# Interface mutations in a minibinder against an integrating conjugative element protein

The target was an integrating conjugative element protein, or possibly one domain of it.

Target sequence: METIENNQVGVLRSDIKIELHTVPAIQIWYGRKKTDDKHPIQSMTRAIAYLRVIEIATRLDDPYADMRLTKFYKHITKIEKLLDIENYCIDEVLKSVPSGFKISDATSVKPVDLNLFINVPSGYQLVFLLCKFDLFVRKVQLAKHISLIKNSDASDRQNIIAHELRSLITYITKYKRLGVTRKDFVDNTPLAAKAIEQLGTVPEEILNADKMRDRTINHELTQ

Starting binder sequence: MFSDFFAYNFDFNDPDDRELYEIVKSTLKFLKKIGASTSDPDVKKFADDAVAFLKAFFGFDDE

Co-folded model of the target and the binder:
Amino acid sequence: METIENNQVGVLRSDIKIELHTVPAIQIWYGRKKTDDKHPIQSMTRAIAYLRVIEIATRLDDPYADMRLTKFYKHITKIEKLLDIENYCIDEVLKSVPSGFKISDATSVKPVDLNLFINVPSGYQLVFLLCKFDLFVRKVQLAKHISLIKNSDASDRQNIIAHELRSLITYITKYKRLGVTRKDFVDNTPLAAKAIEQLGTVPEEILNADKMRDRTINHELTQ
Amino acid sequence: MFSDFFAYNFDFNDPDDRELYEIVKSTLKFLKKIGASTSDPDVKKFADDAVAFLKAFFGFDDE
Repeated sequence: METIENNQVGVLRSDIKIELHTVPAIQIWYGRKKTDDKHPIQSMTRAIAYLRVIEIATRLDDPYADMRLTKFYKHITKIEKLLDIENYCIDEVLKSVPSGFKISDATSVKPVDLNLFINVPSGYQLVFLLCKFDLFVRKVQLAKHISLIKNSDASDRQNIIAHELRSLITYITKYKRLGVTRKDFVDNTPLAAKAIEQLGTVPEEILNADKMRDRTINHELTQ
Repeated sequence: MFSDFFAYNFDFNDPDDRELYEIVKSTLKFLKKIGASTSDPDVKKFADDAVAFLKAFFGFDDE
């Protein structure tokens, strides 16, 4: 089965609606505004908006955008591996439930109908990762509810993944657009000097990875 | 083509959204300059497509 879905080029009318069922996943989607003595937490929706700009900026040869996107995909991979491990563990715990018993896992706080923007591969991967996290939390909460794991164990398992997701979101939303290019660094322009002062140095491997930084290197985008 | 996309709704009371708005606005201006000045048809197509997309996604009117 070489293709899972045959996409019709030029047809963008498929609405993708995603329901989030768990409080931890919904909280990551919305973030938190600074209202009391609590610090703000960036939303996933703002991170997706930043990813759009970052992807455009990489095509405009901004090495800081390349840095952001490179680390983003590495972090996505890290979180996917963590989720695979944790899902395996929780699935093994849940195997102790008799196969003739079907326990509903529909006790969600409130489903959220998310209208998603899908034409950006990085944004899609972030949303898909959140949906995987939501499903994982549902399994953990089921195991907790029927006393197969302790409350503290459930909380720890969820918090490890949630922390990584929030860290990724925060990293993306700290991107600054100065309009610098690799040529500015080659020519040592005033804009390059300003960028180094405000944003720090660019690793030499990023500066030297001109055409090796195209879409095919950064993704398993294949279709 | 992009009519089905959910536009990003800026909350201008939120300084984080004001910063993002300025980033998008600056990016749009840069892309329009590239599209107007380039002689490379592939670069022009990229710039024009990117402008159209950002306008639709972020709700920018004619610029």

All structures and binding effects described here were computed rather than measured, and may be mistaken.

## Helical contacts and the region around target Arg46

The first candidate carried F2S/F30A/L31I. In the binder's strand, Phe2 had no stable contact; in its first helix, Phe30 lay against target Leu60, and Leu31 against target Ile56 and Leu60. With these mutations, predicted affinity stayed about where it was, and the starting design remained the incumbent, the best design so far. The pose shifted, with Ser2 and Ala30 only grazing the target. Ile31 kept both of leucine's partners, suggesting that either aliphatic side chain suited this patch.

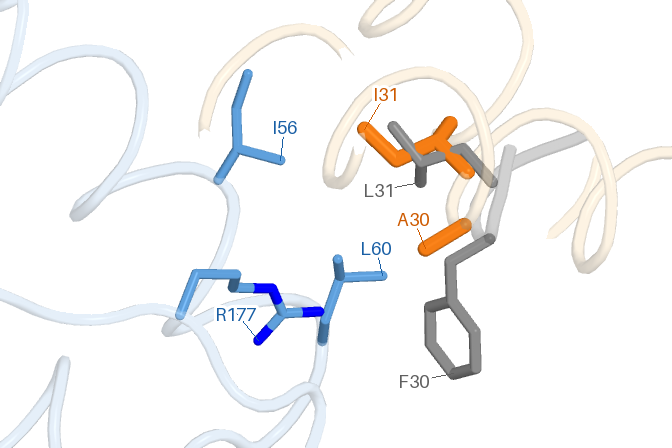
L31I and F30A beside target Ile56, Leu60 and Arg177, with old side chains in gray, new ones in orange and target residues in blue. Only one of the repeated predictions is pictured each time, with dashes for its possible hydrogen bonds; the text counts only contacts that most of the models share.

D14Y replaced a binder loop aspartate that formed a salt bridge with target Arg46. Engagement was predicted to be severely impaired, and the mutation was discarded. No reliable pose emerged. Tyrosine is bulky and uncharged, so the lost charge pairing, perhaps with added crowding, was a plausible cause.

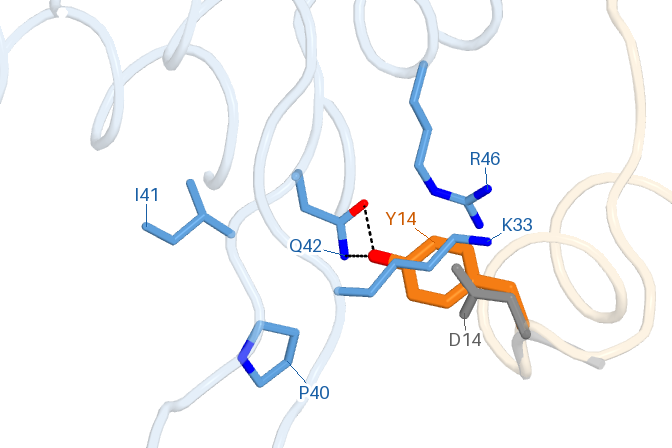
D14Y with target Lys33, Pro40, Ile41, Gln42 and Arg46.

The next candidate combined D16N/L31M/F53Y. Binder Asp16, in the first helix, hydrogen-bonded to target Gln42 and rested on Arg46. Binder Leu31 touched target Ile56 and Leu60, while Phe53, in the second helix, touched target Arg52 and Asn119. The computed verdict on binding was steady, and the incumbent stood. Asn16 lost the hydrogen bond but stayed against both partners, Met31 preserved the leucine's contacts, and Tyr53 additionally reached target Val11. These conservative exchanges apparently left the packing largely intact.

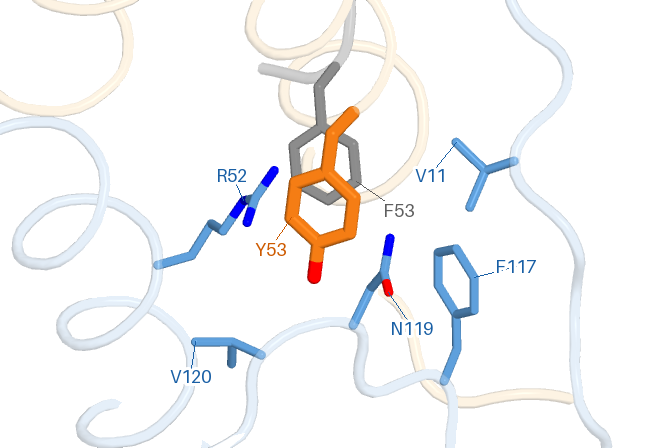
F53Y with target Val11, Arg52, Phe117, Asn119 and Val120.

D17A removed a first-helix carboxylate of the binder that also paired with target Arg46. It amounted to a large downgrade in predicted binding and was not kept. Ala17 scarcely reached the arginine, the pose shifted, and binder Tyr8 lost its hold on target Arg46 and Ala49. The salt bridge therefore seemed to position the neighboring loop as well as supply attraction.

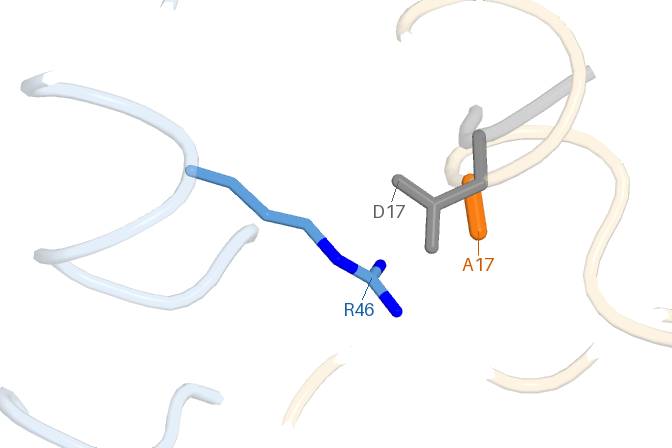
D17A beside target Arg46.

In D11S/D16N/I23Y, the binder residues replaced were loop Asp11, salt-bridged to target Lys33; Asp16, hydrogen-bonded to target Gln42; and first-helix Ile23, which leaned on target Tyr50. Computationally, this candidate bound far less favorably than the incumbent and was dropped. It adopted a different pose, with Ser11 and Asn16 disengaged and Tyr23 against target Glu86, Asp156 and Arg157. D16N had been tolerated in other company, so the lost salt bridge or the larger ring seemed likelier causes, though neither was isolated.

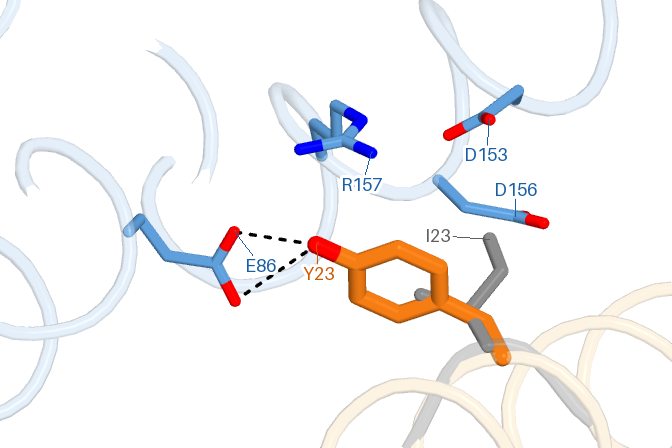
I23Y with target Glu86, Asp153, Asp156 and Arg157, the old binder superimposed on the new pose.

## The binder's strand and first helix

S3D/I23V/T27V altered two parts of the binder. Strand residue Ser3 had no persistent partner. In the first helix, Ile23 touched target Tyr50, and Thr27 only brushed target Val53, Ile56 and Arg177. In terms of predicted binding, the variant was plainly improved, and it became the incumbent.

In the shifted pose, binder Asp3 hydrogen-bonded to target Trp29 and Tyr30, and its backbone paired with target Asp113 and Asn115. Binder Val23 met target Tyr175, while Val27 settled against target Val53 and Arg177. Better strand pairing could have contributed, as could exchanging threonine's hydroxyl for a methyl beside a nonpolar surface, but credit could not be divided among the mutations.

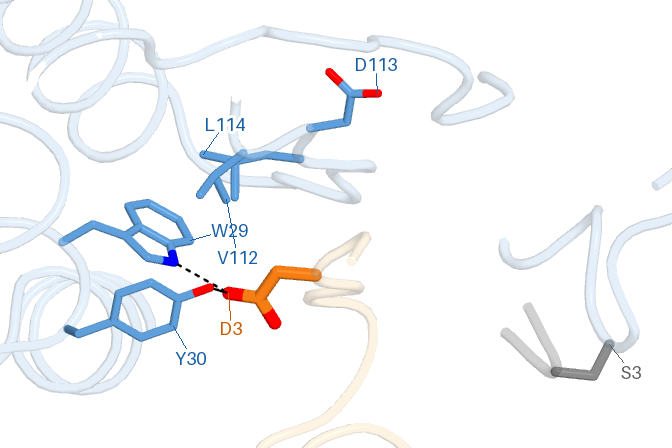
S3D with target Trp29, Tyr30, Val112, Asp113 and Leu114, the old binder superimposed on the new pose.

L20G/V23I/L54A acted on both binder helices, where Leu20 touched target Tyr50, Val23 touched Tyr175, and Leu54 touched Ile56. With these mutations, predicted affinity fell sharply, and the incumbent was retained. The candidate had no dependable pose. Isoleucine had already served at position 23 in the starting design, so the likelier explanation was the loss of both leucines' hydrophobic bulk, compounded by glycine's tendency to destabilize helices.

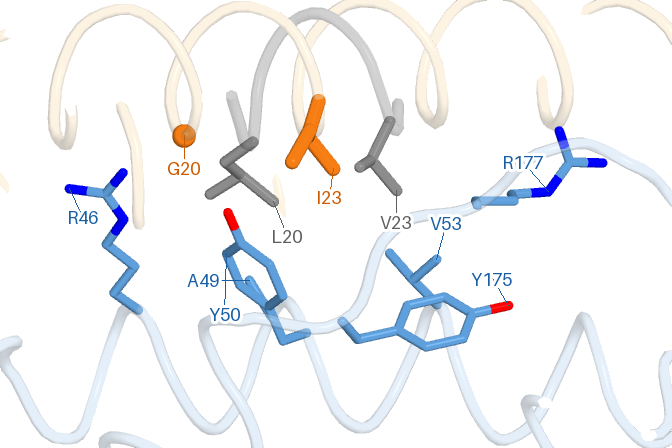
V23I and L20G with target Arg46, Ala49, Tyr50, Val53, Tyr175 and Arg177.

Another candidate carried F2L/V27I/D40P. Binder Phe2 now rested on target Asp113, Val27 on target Val53 and Arg177, and loop residue Asp40 lay at the edge of target Glu220. Engagement was expected to be roughly preserved, and the mutations were not adopted. Ile27 contacted target Val53, Ile56, Ala57 and Leu60, whereas Leu2 only skimmed the target and Pro40 had no lasting contact. Gains and losses may have canceled, or each may simply have been small.

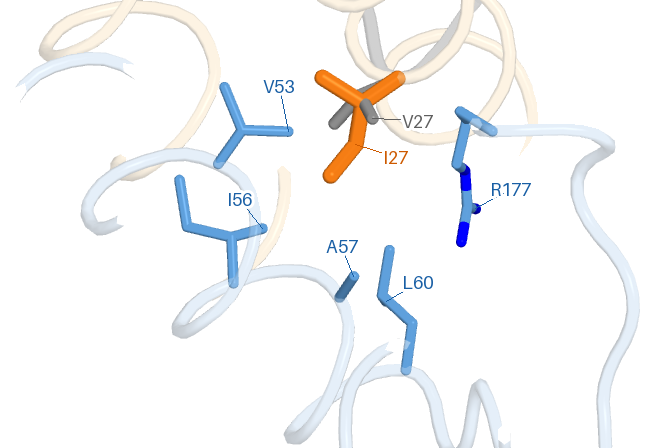
V27I with target Val53, Ile56, Ala57, Leu60 and Arg177.

V23M lengthened the binder side chain facing target Tyr175. The modelled verdict on binding was steady, leaving the incumbent in place. Met23 spread across target Tyr50, Val53, Tyr175 and Arg177, but the pose shifted and the binder's strand lost packing against target Trp29, Tyr30 and Asp113. The flexible side chain evidently fitted, although its local gain may have been offset at the strand.

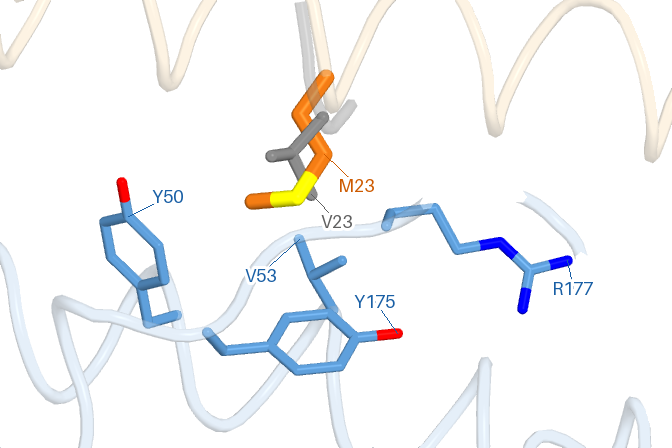
V23M with target Tyr50, Val53, Tyr175 and Arg177.

## Aromatic contacts and the interface periphery

F58L changed a ring in the binder's second helix that lay on target Ala49 and Val53. It represented a large downgrade in computed binding and was set aside. Leu58 made no sustained contact, and the pose moved, costing the binder's strand some packing. Hydrophobicity alone seemed insufficient here: reaching these small target side chains probably required the size and shape of phenylalanine.

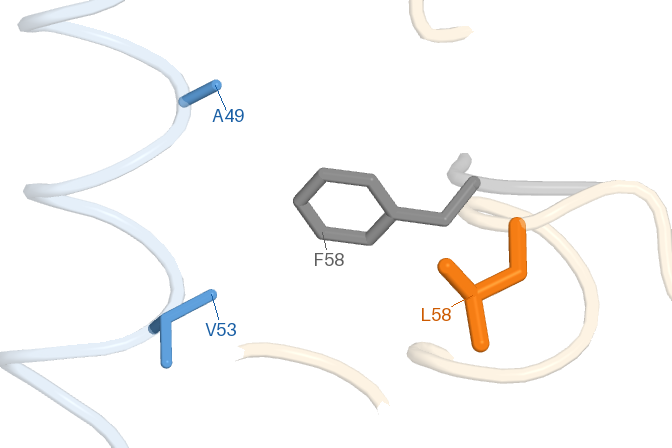
F58L beside target Ala49 and Val53.

K33R concerned the binder's own Lys33, a first-helix residue without a regular target partner. Computationally, the candidate bound comparably to the incumbent, which it did not replace. Arg33 likewise remained free, as might be expected of a charge-preserving exchange outside the contact surface. Elsewhere, binder Met1 gained a backbone hydrogen bond to target Asp113, without evident benefit.

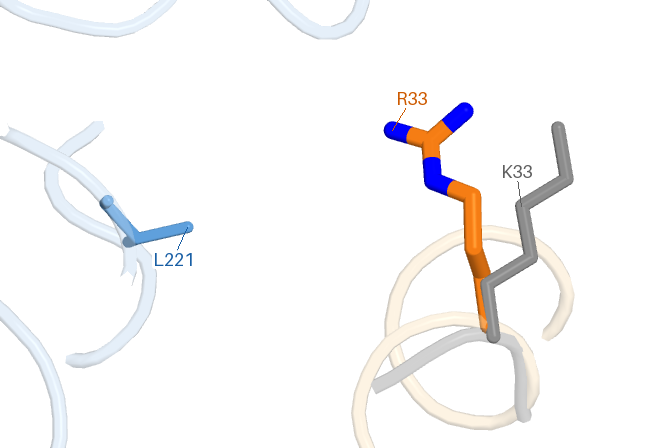
K33R with target Leu221.

F5R/D17I/F46Y spanned the binder. Strand residue Phe5 lay against target Trp29, Thr45 and Ile48, with backbone bonds to Asn115 and Phe117. Binder Asp17 paired with target Arg46, and second-helix Phe46 touched target Arg59 and Ile217. Predicted binding was greatly impaired, and the candidate was rejected. No credible pose was obtained. Losing the Asp17 carboxylate might have sufficed, given D17A, and placing arginine in a largely nonpolar site may have added to the cost.

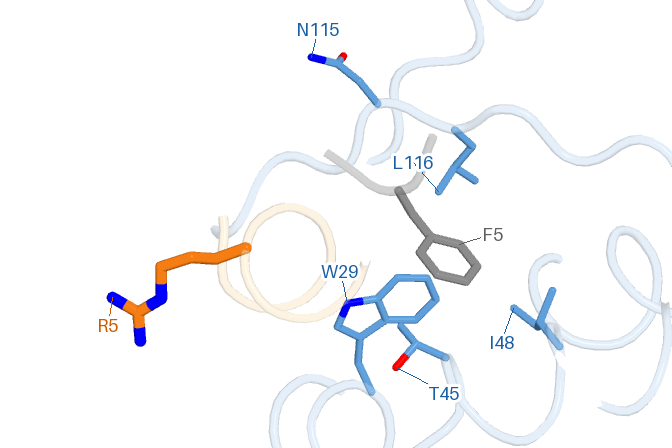
F5R with target Trp29, Thr45, Ile48, Asn115 and Leu116, the variant superimposed on the earlier design's pose.

In F6Y/E19L/F53V, the binder gave up loop Phe6, which touched target Asn115 and Phe117; first-helix Glu19, salt-bridged to target Lys176; and Phe53, which rested on target Arg52. With these mutations, expected affinity fell steeply, and none was carried forward. The pose was too uncertain to interpret. Removing the charge pair or the ring at position 53, where tyrosine had been tolerated, could explain the result, but the hydroxyl added at position 6 could not be excluded.

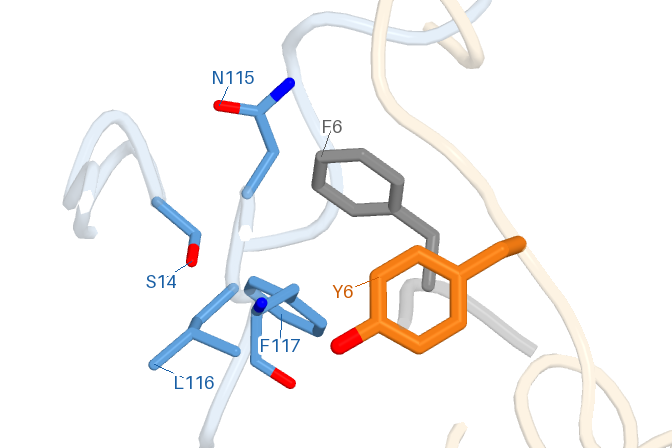
F6Y with target Ser14, Asn115, Leu116 and Phe117, the variant superimposed on the earlier design's pose.

## The surface around target Lys176 and Arg177

D16E/E19V/A50S involved binder Asp16, which contacted target Gln42 and Arg46; Glu19, paired with target Lys176; and second-helix Ala50, which barely reached target Ile56. Engagement was predicted to be strongly impaired, so the incumbent stayed. Glu16 kept the hydrogen bond to target Gln42 and Ser50 packed against target Ile56, but Val19 merely grazed target Tyr50, and the strand lost contacts as the pose shifted. The missing salt bridge was a reasonable suspect, shared with the E19L candidate, although position 19 was never changed alone.

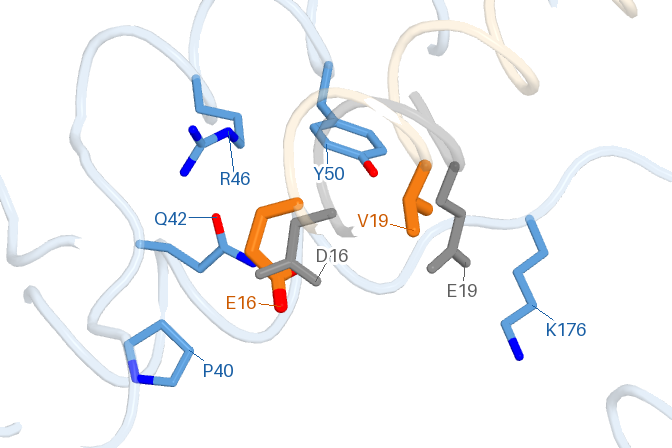
D16E and E19V with target Pro40, Gln42, Arg46, Tyr50 and Lys176.

F30Q replaced the binder's first-helix phenylalanine that lay against target Leu60. The predicted verdict on binding was a clear improvement, and this candidate became the incumbent. Gln30 kept the Leu60 contact and hydrogen-bonded to target Arg177, as binder Ser26 now also did. Glutamine probably suited this boundary by offering methylenes to the leucine and an amide oxygen to the arginine. Alanine, part of an earlier neutral combination, could supply neither the reach nor the hydrogen bond.

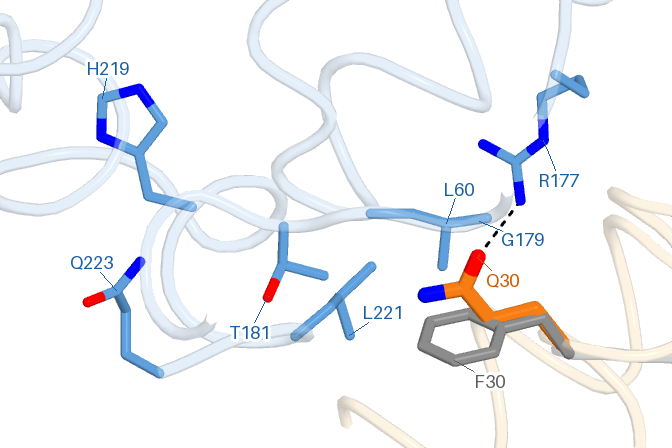
F30Q with target Leu60, Arg177, Gly179, Thr181, His219, Leu221 and Gln223.

## Requirements of the target surface

The best design overall carried S3D/I23V/T27V/F30Q. It was predicted to bind far better than the starting design, with a confidently modelled interface.

Final binder sequence: MFDDFFAYNFDFNDPDDRELYEVVKSVLKQLKKIGASTSDPDVKKFADDAVAFLKAFFGFDDE

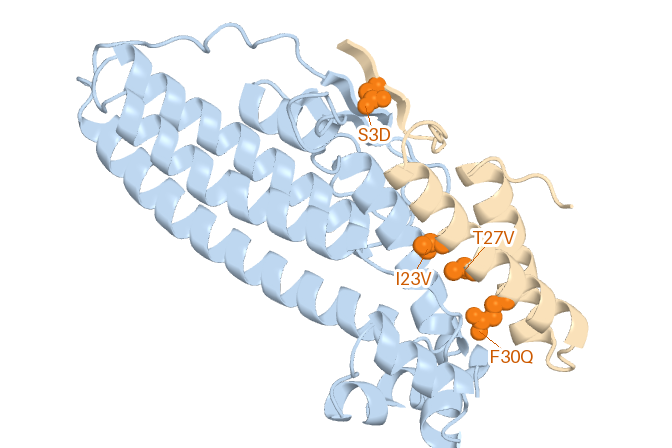
The final complex, with the target in pale blue, the binder in pale orange and the side chains that differ from the start as orange spheres.

The predictions favored carboxylates at binder positions 14 and 17, facing target Arg46, and phenylalanine at 58, over target Ala49 and Val53. Each was supported by a single mutation, as was glutamine at 30, between target Leu60 and Arg177. Evidence from combinations was less certain. It favored binder Asp11 and Glu19 opposite target Lys33 and Lys176, leucines at 20 and 54, rings at 5 and 53, and Asp3 in a strand paired with target Asp113 and Asn115. Binder positions 23, 27 and 31 accepted more than one nonpolar side chain of modest size, though broader contact alone brought no predicted gain.

The changes to avoid, according to these predictions, were neutralizing the binder's acids at 14 and 17 and shrinking Phe58. More tentatively, they included removing its charges at 11 and 19, trimming its helical leucines, and introducing arginine at 5 or tyrosine at 23.